Designing a minibinder for a Halorussus winged helix-turn-helix domain

The target is a winged helix-turn-helix domain-containing protein from Halorussus, and the sequence used here may be just one domain of it.

Target sequence: MTSETDSERTDDEGLACVSACSPSAKLVYKLLEYRGRRSQSELIADGGLSRDAVRSGVRSLEDCGVVVEYRDPGDARRKVYELTD

The binder is a helical miniprotein of 92 residues.

Starting binder sequence: SPELREITEEDEAKIRLYANLYLEVVLEEFESASPEEREAKKEEFLSRLRKSFENWFKNHRIRFSERARRFLRELLAEFRRRLEEAIRRLAQ

A model of the two together, with the target as the first chain:
């Protein structure tokens, strides 16, 4: 497990990057924070964001290093997103 | 219509959760915006929130009943009040 100091520095850098993102990206971040692991379809269903807004938001968060993408264990065609530590 | 369903307490709770998360984002945008930008952003965010709720009702096949209309109206009014309070506070 990483130390809390390392996690806090990583979180601070990521949060600073997220603060510069679009409102849609920030909302995606909040949904992942509250809901945990979500697919694109689930993020769309969670609220009123369009598919394009979710896709663009997830991309921005990945560029910030705060979101990881991997394949859903139950359906390898489905990508899921989760906040990094 | 025969395929529409009534809004439930669970629907209302989920919608309130979404609105609260959205409010957090909007308040951050206000802190970053200039005073002159805030009024226009307020109206933009209210319009987007209303559209999100209308899309929610459509996607979840919720009848736009008197209860649903009242819920939406009251929630949007509360959201507007909170944004106006935030703008006033930031102007001090």
């Amino acid at each position: 497990m990483t130390s809390e100091t390392d996690s806090e520095r990583t979180d601070d850098e990521g949060l600073a990057c997220v603060s510069a993102c679009s409102p849609s990206a920030k909302l995606v971040y909040k949904l992942l924070e509250y809901r945990g692991r979500r697919s694109q379809s689930e993020l769309i269903a969670d609220g009123g964001l369009s598919r394009d807004a979710v896709r663009s938001g997830v991309r921005s968060l990945e560029d910030c290093g705060v979101v990881v993408e991997y394949r859903d264990p139950g359906d390898a065609r489905r990508k899921v997103y989760e906040l990094t530590d | 219509s025969p395929e529409l369903r009534e809004i439930t307490e669970e629907d209302e709770a989920k919608i309130r959760l979404y609105a609260n998360l959205y409010l957090e984002v909007v308040l951050e945008e206000f802190e970053s915006a200039s005073p002159e930008e805030r009024e226009a952003k307020k109206e933009e965010f209210l319009s987007r929130l209303r559209k999100s709720f209308e899309n929610w009702f459509k996607n979840h096949r919720i009848r736009f009943s008197e209860r649903a209309r009242r819920f939406l109206r009251e929630l949007l009014a509360e959201f507007r009040r909170r944004l106006e309070e935030a703008i006033r506070r930031l102007a001090q």

The site on the target combines helical residues, including Pro23, Lys26, Leu27, Lys30 and Tyr34, with a loop running from Gly48 to Ser50. All structures and binding effects here are predictions from computer models of the interface, and none is measured. Each variant makes substitutions in the running best binder and is compared with it.

What happens when Glu28 changes to Arg? The substitution is predicted to weaken binding. Glu28, in the binder's first helix, forms a salt bridge with target Lys30, and the variant has no reliable placement. Replacing that attraction with like charges plausibly hurts in this starting arrangement.

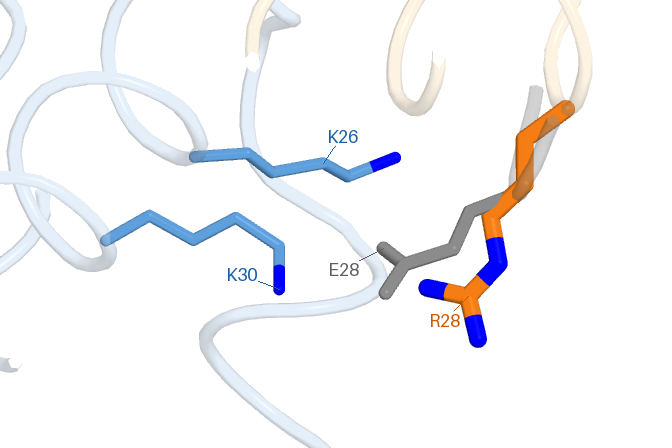
Glu28 to Arg near target Lys26 and Lys30, with the old side chain gray, the new one orange and target residues blue. Dashes in these pictures mark polar contacts in a single prediction; some don't hold up in repeat predictions, and the text doesn't count them.

How do Tyr22 to Lys, Phe45 to Tyr, Ser52 to Ala and Glu74 to Arg fare together? Predicted binding weakens. Beforehand, Tyr22 grazes target Leu27 and Ser52 rests against target Gly48, while the other two make no lasting contact. The variant's position is uncertain, and no single substitution can be blamed.

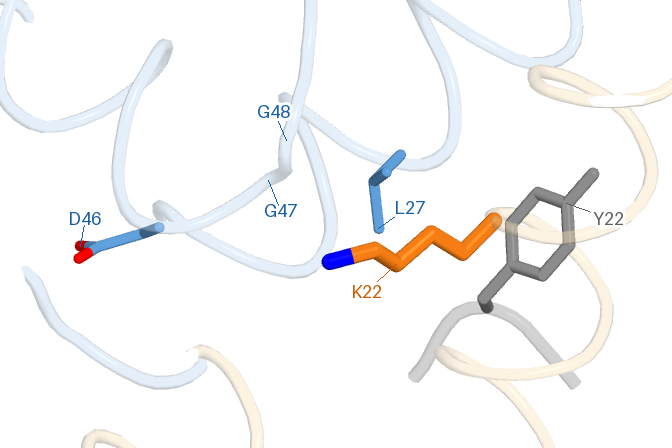
Tyr22 to Lys, with target Leu27, Asp46, Gly47 and Gly48.

What about Tyr18 to Lys with Glu28 to Tyr? This pair is expected to weaken binding. It removes both a ring lying against target Leu27 and Gly47 and the salt bridge to target Lys30. Either loss could matter, but the model cannot place the variant dependably.

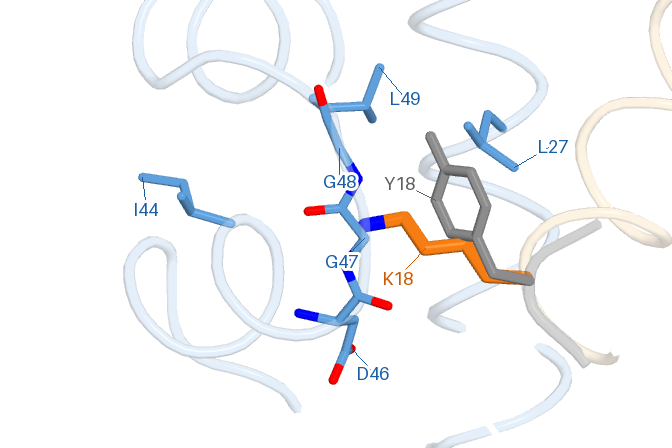
Tyr18 to Lys, overlaid on the earlier pose near target Leu27, Asp46 and Gly47.

What follows from Tyr18 to Arg, Leu21 to Phe, Glu24 to Ser and Glu28 to Leu? Weaker binding is predicted, with no clear docking arrangement. Both glutamates that pair with target Lys30 disappear, a charge replaces the ring beside target Leu27, and lightly touching Leu21 grows bulkier. Their effects cannot be separated.

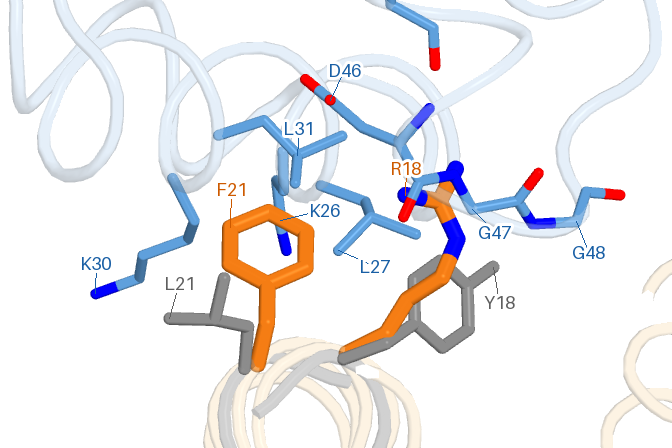
Leu21 to Phe and Tyr18 to Arg, overlaid on the earlier pose near target Leu27, Lys30 and Leu31.

How does Arg48 to Phe do? It is predicted to strengthen binding, and the variant becomes the running best. In the second helix, Arg48 only brushes target Pro23, whereas Phe nestles against target Pro23, Ser24, Leu27 and Leu49. The binder shifts, with its Tyr18 leaving target Leu27 and hydrogen bonding to target Arg35. The gain could come from the ring's fit or from removing a charge beside a largely nonpolar patch.

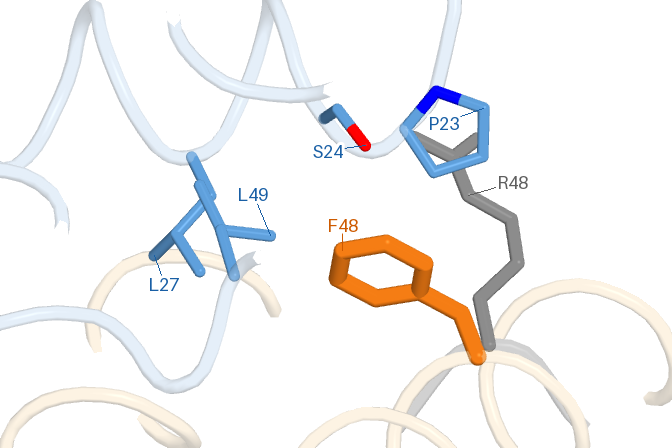
Arg48 to Phe, with the old binder overlaid on the new pose beside target Pro23, Ser24, Leu27 and Leu49.

What comes of Leu17 to Arg, Leu21 to Arg, Glu29 to Tyr and Ser52 to Asn? The set is predicted to weaken binding greatly, leaving the complex poorly defined. Both leucines lie against target Tyr34, Glu29 pairs with target Lys26, and Ser52 skims the target loop. Charging the nonpolar contacts while deleting a salt bridge is a plausible cause.

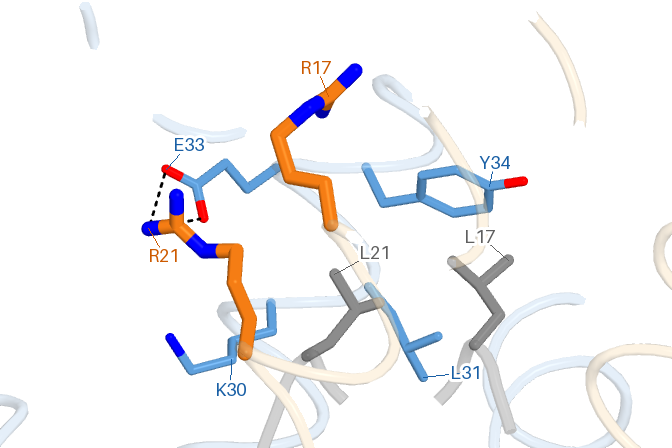
Leu21 to Arg and Leu17 to Arg, with target Lys30, Leu31, Glu33 and Tyr34.

What does Asn59 to Gln do? Modelled binding weakens. Asn59, in the second helix, lightly touches target Ile44, Gly48 and Leu49, and the longer Gln hydrogen bonds to the backbone of that leucine. The contacts do not explain the decline.

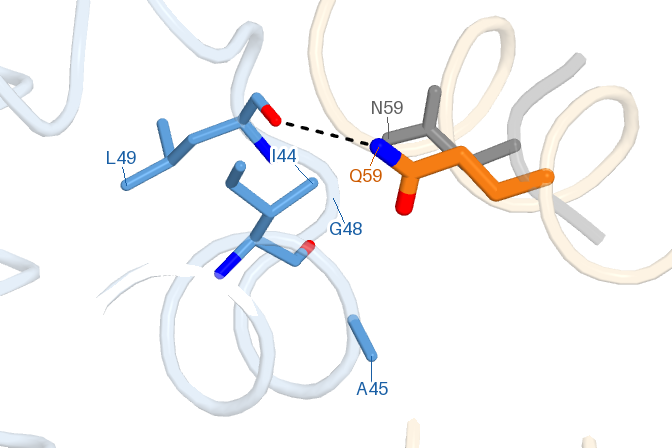
Asn59 to Gln, with target Ile44, Ala45, Gly48 and Leu49.

And Glu44 to Asp? A large weakening of binding is predicted. Glu44 leans on target Pro23 from the second helix, and with Asp no trustworthy complex emerges. The charge is unchanged, so the extra reach of Glu may be what counts.

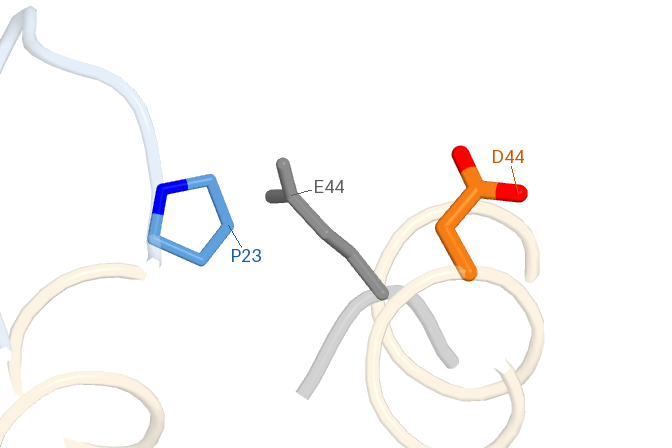
Glu44 to Asp beside target Pro23.

What if Leu17 to Glu, Phe48 to Arg, Trp56 to Phe and Asn59 to Asp are combined? Binding is expected to be much weaker, and the placement becomes doubtful. Charges replace the leucine at target Tyr34, the ring at target Pro23 and the amide near the target loop, while the ring against target Asp46 and Gly48 shrinks. Restoring Arg48 probably contributes.

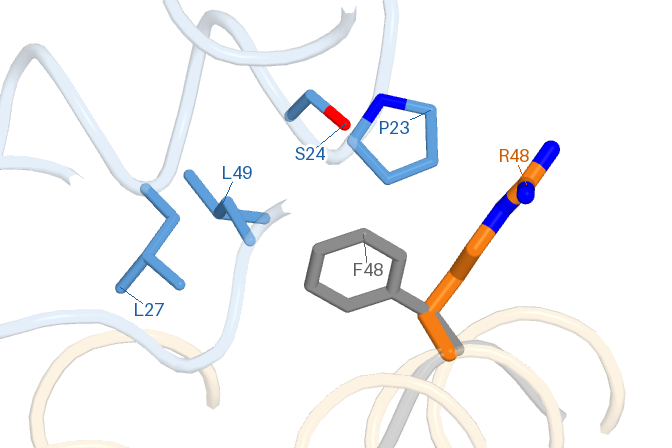
Phe48 to Arg, overlaid on the earlier pose near target Pro23, Ser24, Leu27 and Leu49.

How does Phe48 to Ser compare? Predicted binding stays about the same, and Phe is kept. Ser gives up the ring's contacts, but binder Tyr18 returns to target Leu27 and binder Glu28 again pairs with target Lys30. These may compensate, and the tie suggests that removing Arg accounts for much of the earlier gain.

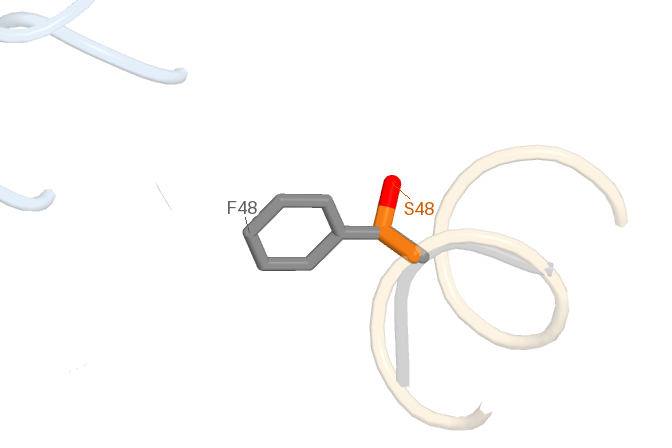
Phe48 to Ser, with the old binder overlaid on the new pose and no target residue near enough to draw.

What is the effect of Glu29 to Lys? It is predicted to weaken binding sharply. Glu29, in the first helix, forms a salt bridge with target Lys26, and the variant finds no convincing position. Reversing the charge probably turns attraction into repulsion.

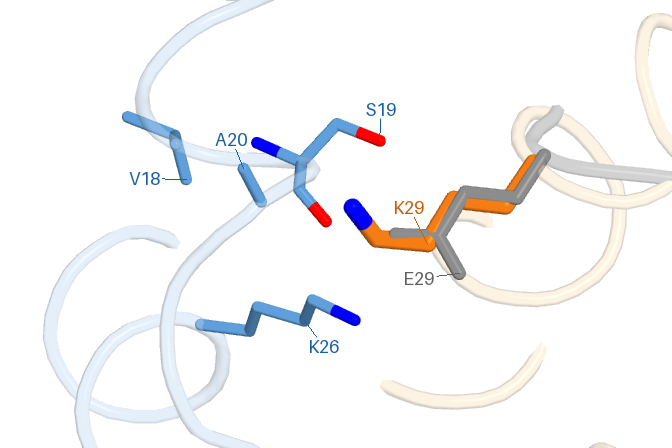
Glu29 to Lys, overlaid on the earlier pose near target Ser19 and Lys26.

Where does Leu17 to Tyr lead? The prediction is weaker binding. Leu sits against target Tyr34, whereas the larger Tyr only grazes it and target Arg35. New contacts from binder Glu24 and Glu28 apparently fail to make up for the looser fit.

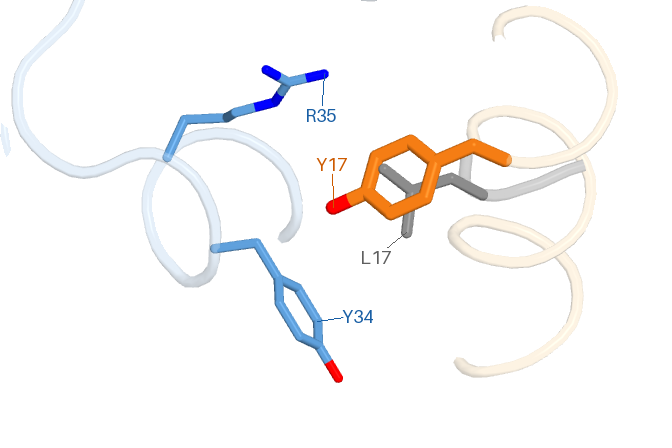
Leu17 to Tyr, with target Tyr34 and Arg35.

What happens with Asn20 to Asp, Val25 to Leu, Glu28 to Arg and Asn59 to Gln? Together they are predicted to strengthen binding, and all are carried forward. Position 20 stays out of contact, and Leu25 keeps the contacts with target Lys26 and Lys30. Glu28 has no steady partner by now, so Arg, which brushes target Leu15, breaks no salt bridge. Gln59 meets target Gly48 and hydrogen bonds to the backbone of target Leu49. Two of these substitutions fare worse alone, so context seems to matter, and none can take the credit.

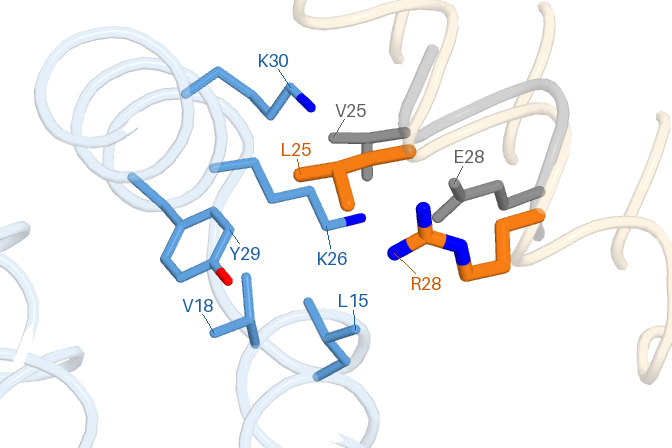
Val25 to Leu and Glu28 to Arg, with target Leu15, Val18, Lys26, Tyr29 and Lys30.

What about Leu27 to Ala in the binder? It is expected to weaken binding. Neither side chain holds a target contact, yet binder Tyr18 loses its hydrogen bond to target Arg35 and binder Glu44 leaves target Pro23. The leucine may support the interface indirectly by steadying the first helix.

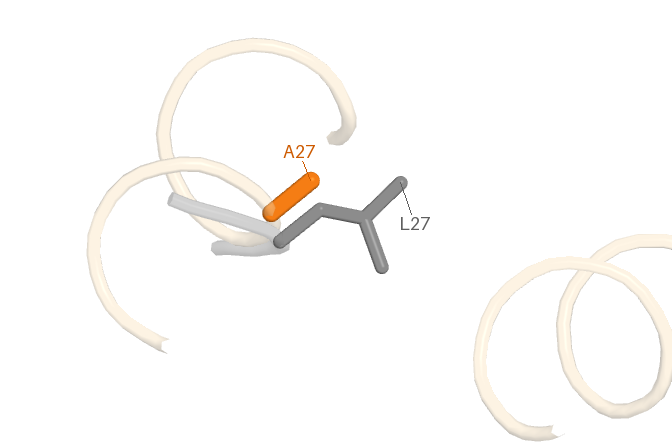
Binder Leu27 to Ala, with no target residue near enough to draw.

How do Tyr22 to Gly and Arg28 to Tyr fare? Computed binding weakens. Gly loses the ring's contacts with target Pro23 and Lys26, although Tyr28 settles more fully against target Leu15. The missing ring and glycine's tendency to loosen helices are plausible causes, but neither is isolated.

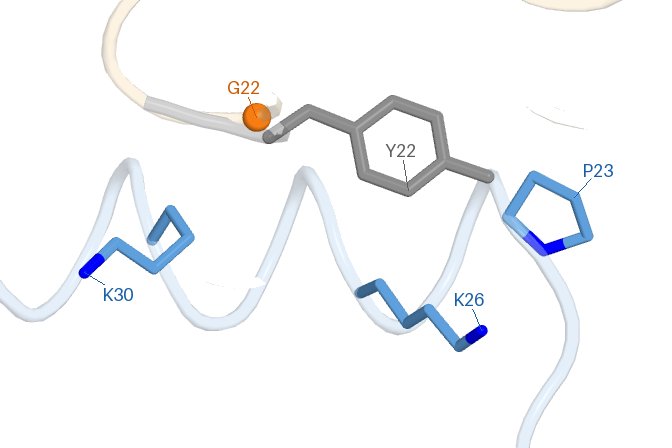
Tyr22 to Gly, with target Pro23, Lys26 and Lys30.

What does Glu24 to Asp do? It leaves predicted binding essentially unchanged, and Glu stays. Both acids form a salt bridge with target Lys30 and sit near the like charge of target Glu33. Length appears to matter little here.

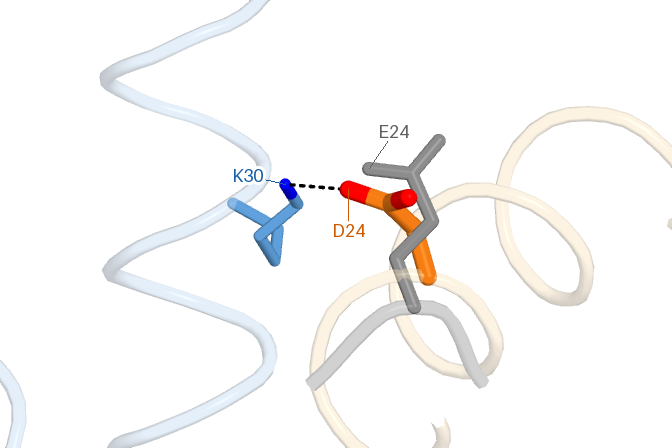
Glu24 to Asp beside target Lys30.

And Tyr18 to Met? This substitution is predicted to strengthen binding and joins the running best. Tyr contacts target Leu31 and Asp46 and hydrogen bonds to target Arg35, while Met lies against target Leu27 and Gly47. A flexible nonpolar chain may fit this spot well enough to outweigh lost hydrogen bonds, including one from binder His60 to the target backbone.

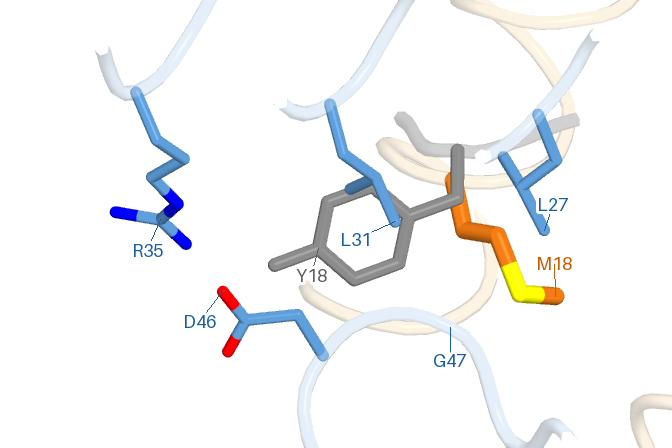
Tyr18 to Met, with target Leu27, Leu31, Arg35, Asp46 and Gly47.

What results from Leu25 to Phe with Ser52 to Asn? Stronger binding is predicted, and both are kept. Phe retains the contacts with target Lys26 and Lys30 and extends to target Leu15, Val18, Ser19 and Tyr29. Where Ser only skims target Gly47 and Gly48, Asn hydrogen bonds to their backbone. Broader nonpolar contact and the new polar anchoring could each contribute.

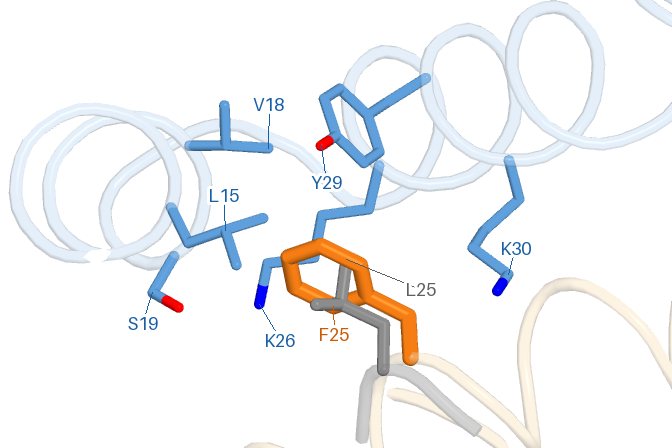
Leu25 to Phe, with target Leu15, Val18, Ser19, Lys26, Tyr29 and Lys30.

What about Tyr22 to Leu with Asn52 to Trp? The pair is predicted to weaken binding. Leu trades target Pro23 for target Leu27 while staying against target Lys26. Trp covers target Gly47 and Gly48 but hydrogen bonds only to the first, and binder Glu44 loses a salt bridge with target Lys26. The added bulk may not repay the lost polar contacts.

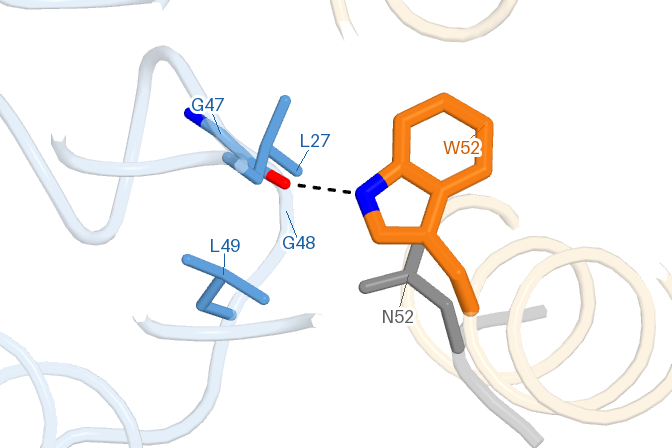
Asn52 to Trp, with target Leu27, Gly47, Gly48 and Leu49.

The best design overall is the variant that introduces Phe25 and Asn52, and it also carries Met18, Asp20, Arg28, Phe48 and Gln59. Its interface is modelled with confidence, and it is predicted to bind far more strongly than the starting design.

Final binder sequence: SPELREITEEDEAKIRLMADLYLEFVLREFESASPEEREAKKEEFLSFLRKNFENWFKQHRIRFSERARRFLRELLAEFRRRLEEAIRRLAQ

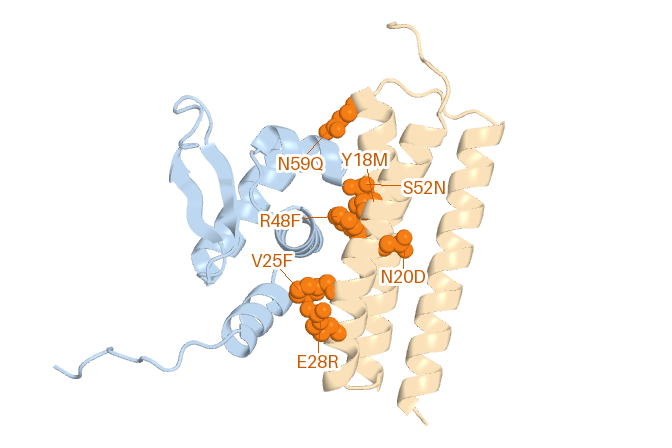
The final complex, with the target pale blue, the binder pale orange and side chains that differ from the start as orange spheres.

What does this target want from a binder? The predictions favor nonpolar side chains along the first helix: Leu17 and Leu21 at target Tyr34, Met18 at target Leu27, and Phe25 over the patch around target Val18 and Tyr29, with the Tyr22 ring at target Pro23. They also favor acids facing the target's lysines: Glu29 and full-length Glu44 at Lys26, and either Glu or Asp at binder position 24 for Lys30. In the second helix, position 48 does best uncharged, with Phe and Ser about equal, while Asn52 and Trp56 meet the target's glycines. Support for Phe25 and Asn52 comes only as a pair, and Arg28 and Gln59 depend on context.

The predictions argue against Lys at binder position 29, Asp at 44, Arg at 48, Tyr at 17 and trimming the binder's Leu27. Less certainly, since they come only in combinations, charges at binder positions 17, 18, 21 and 22 are also best avoided.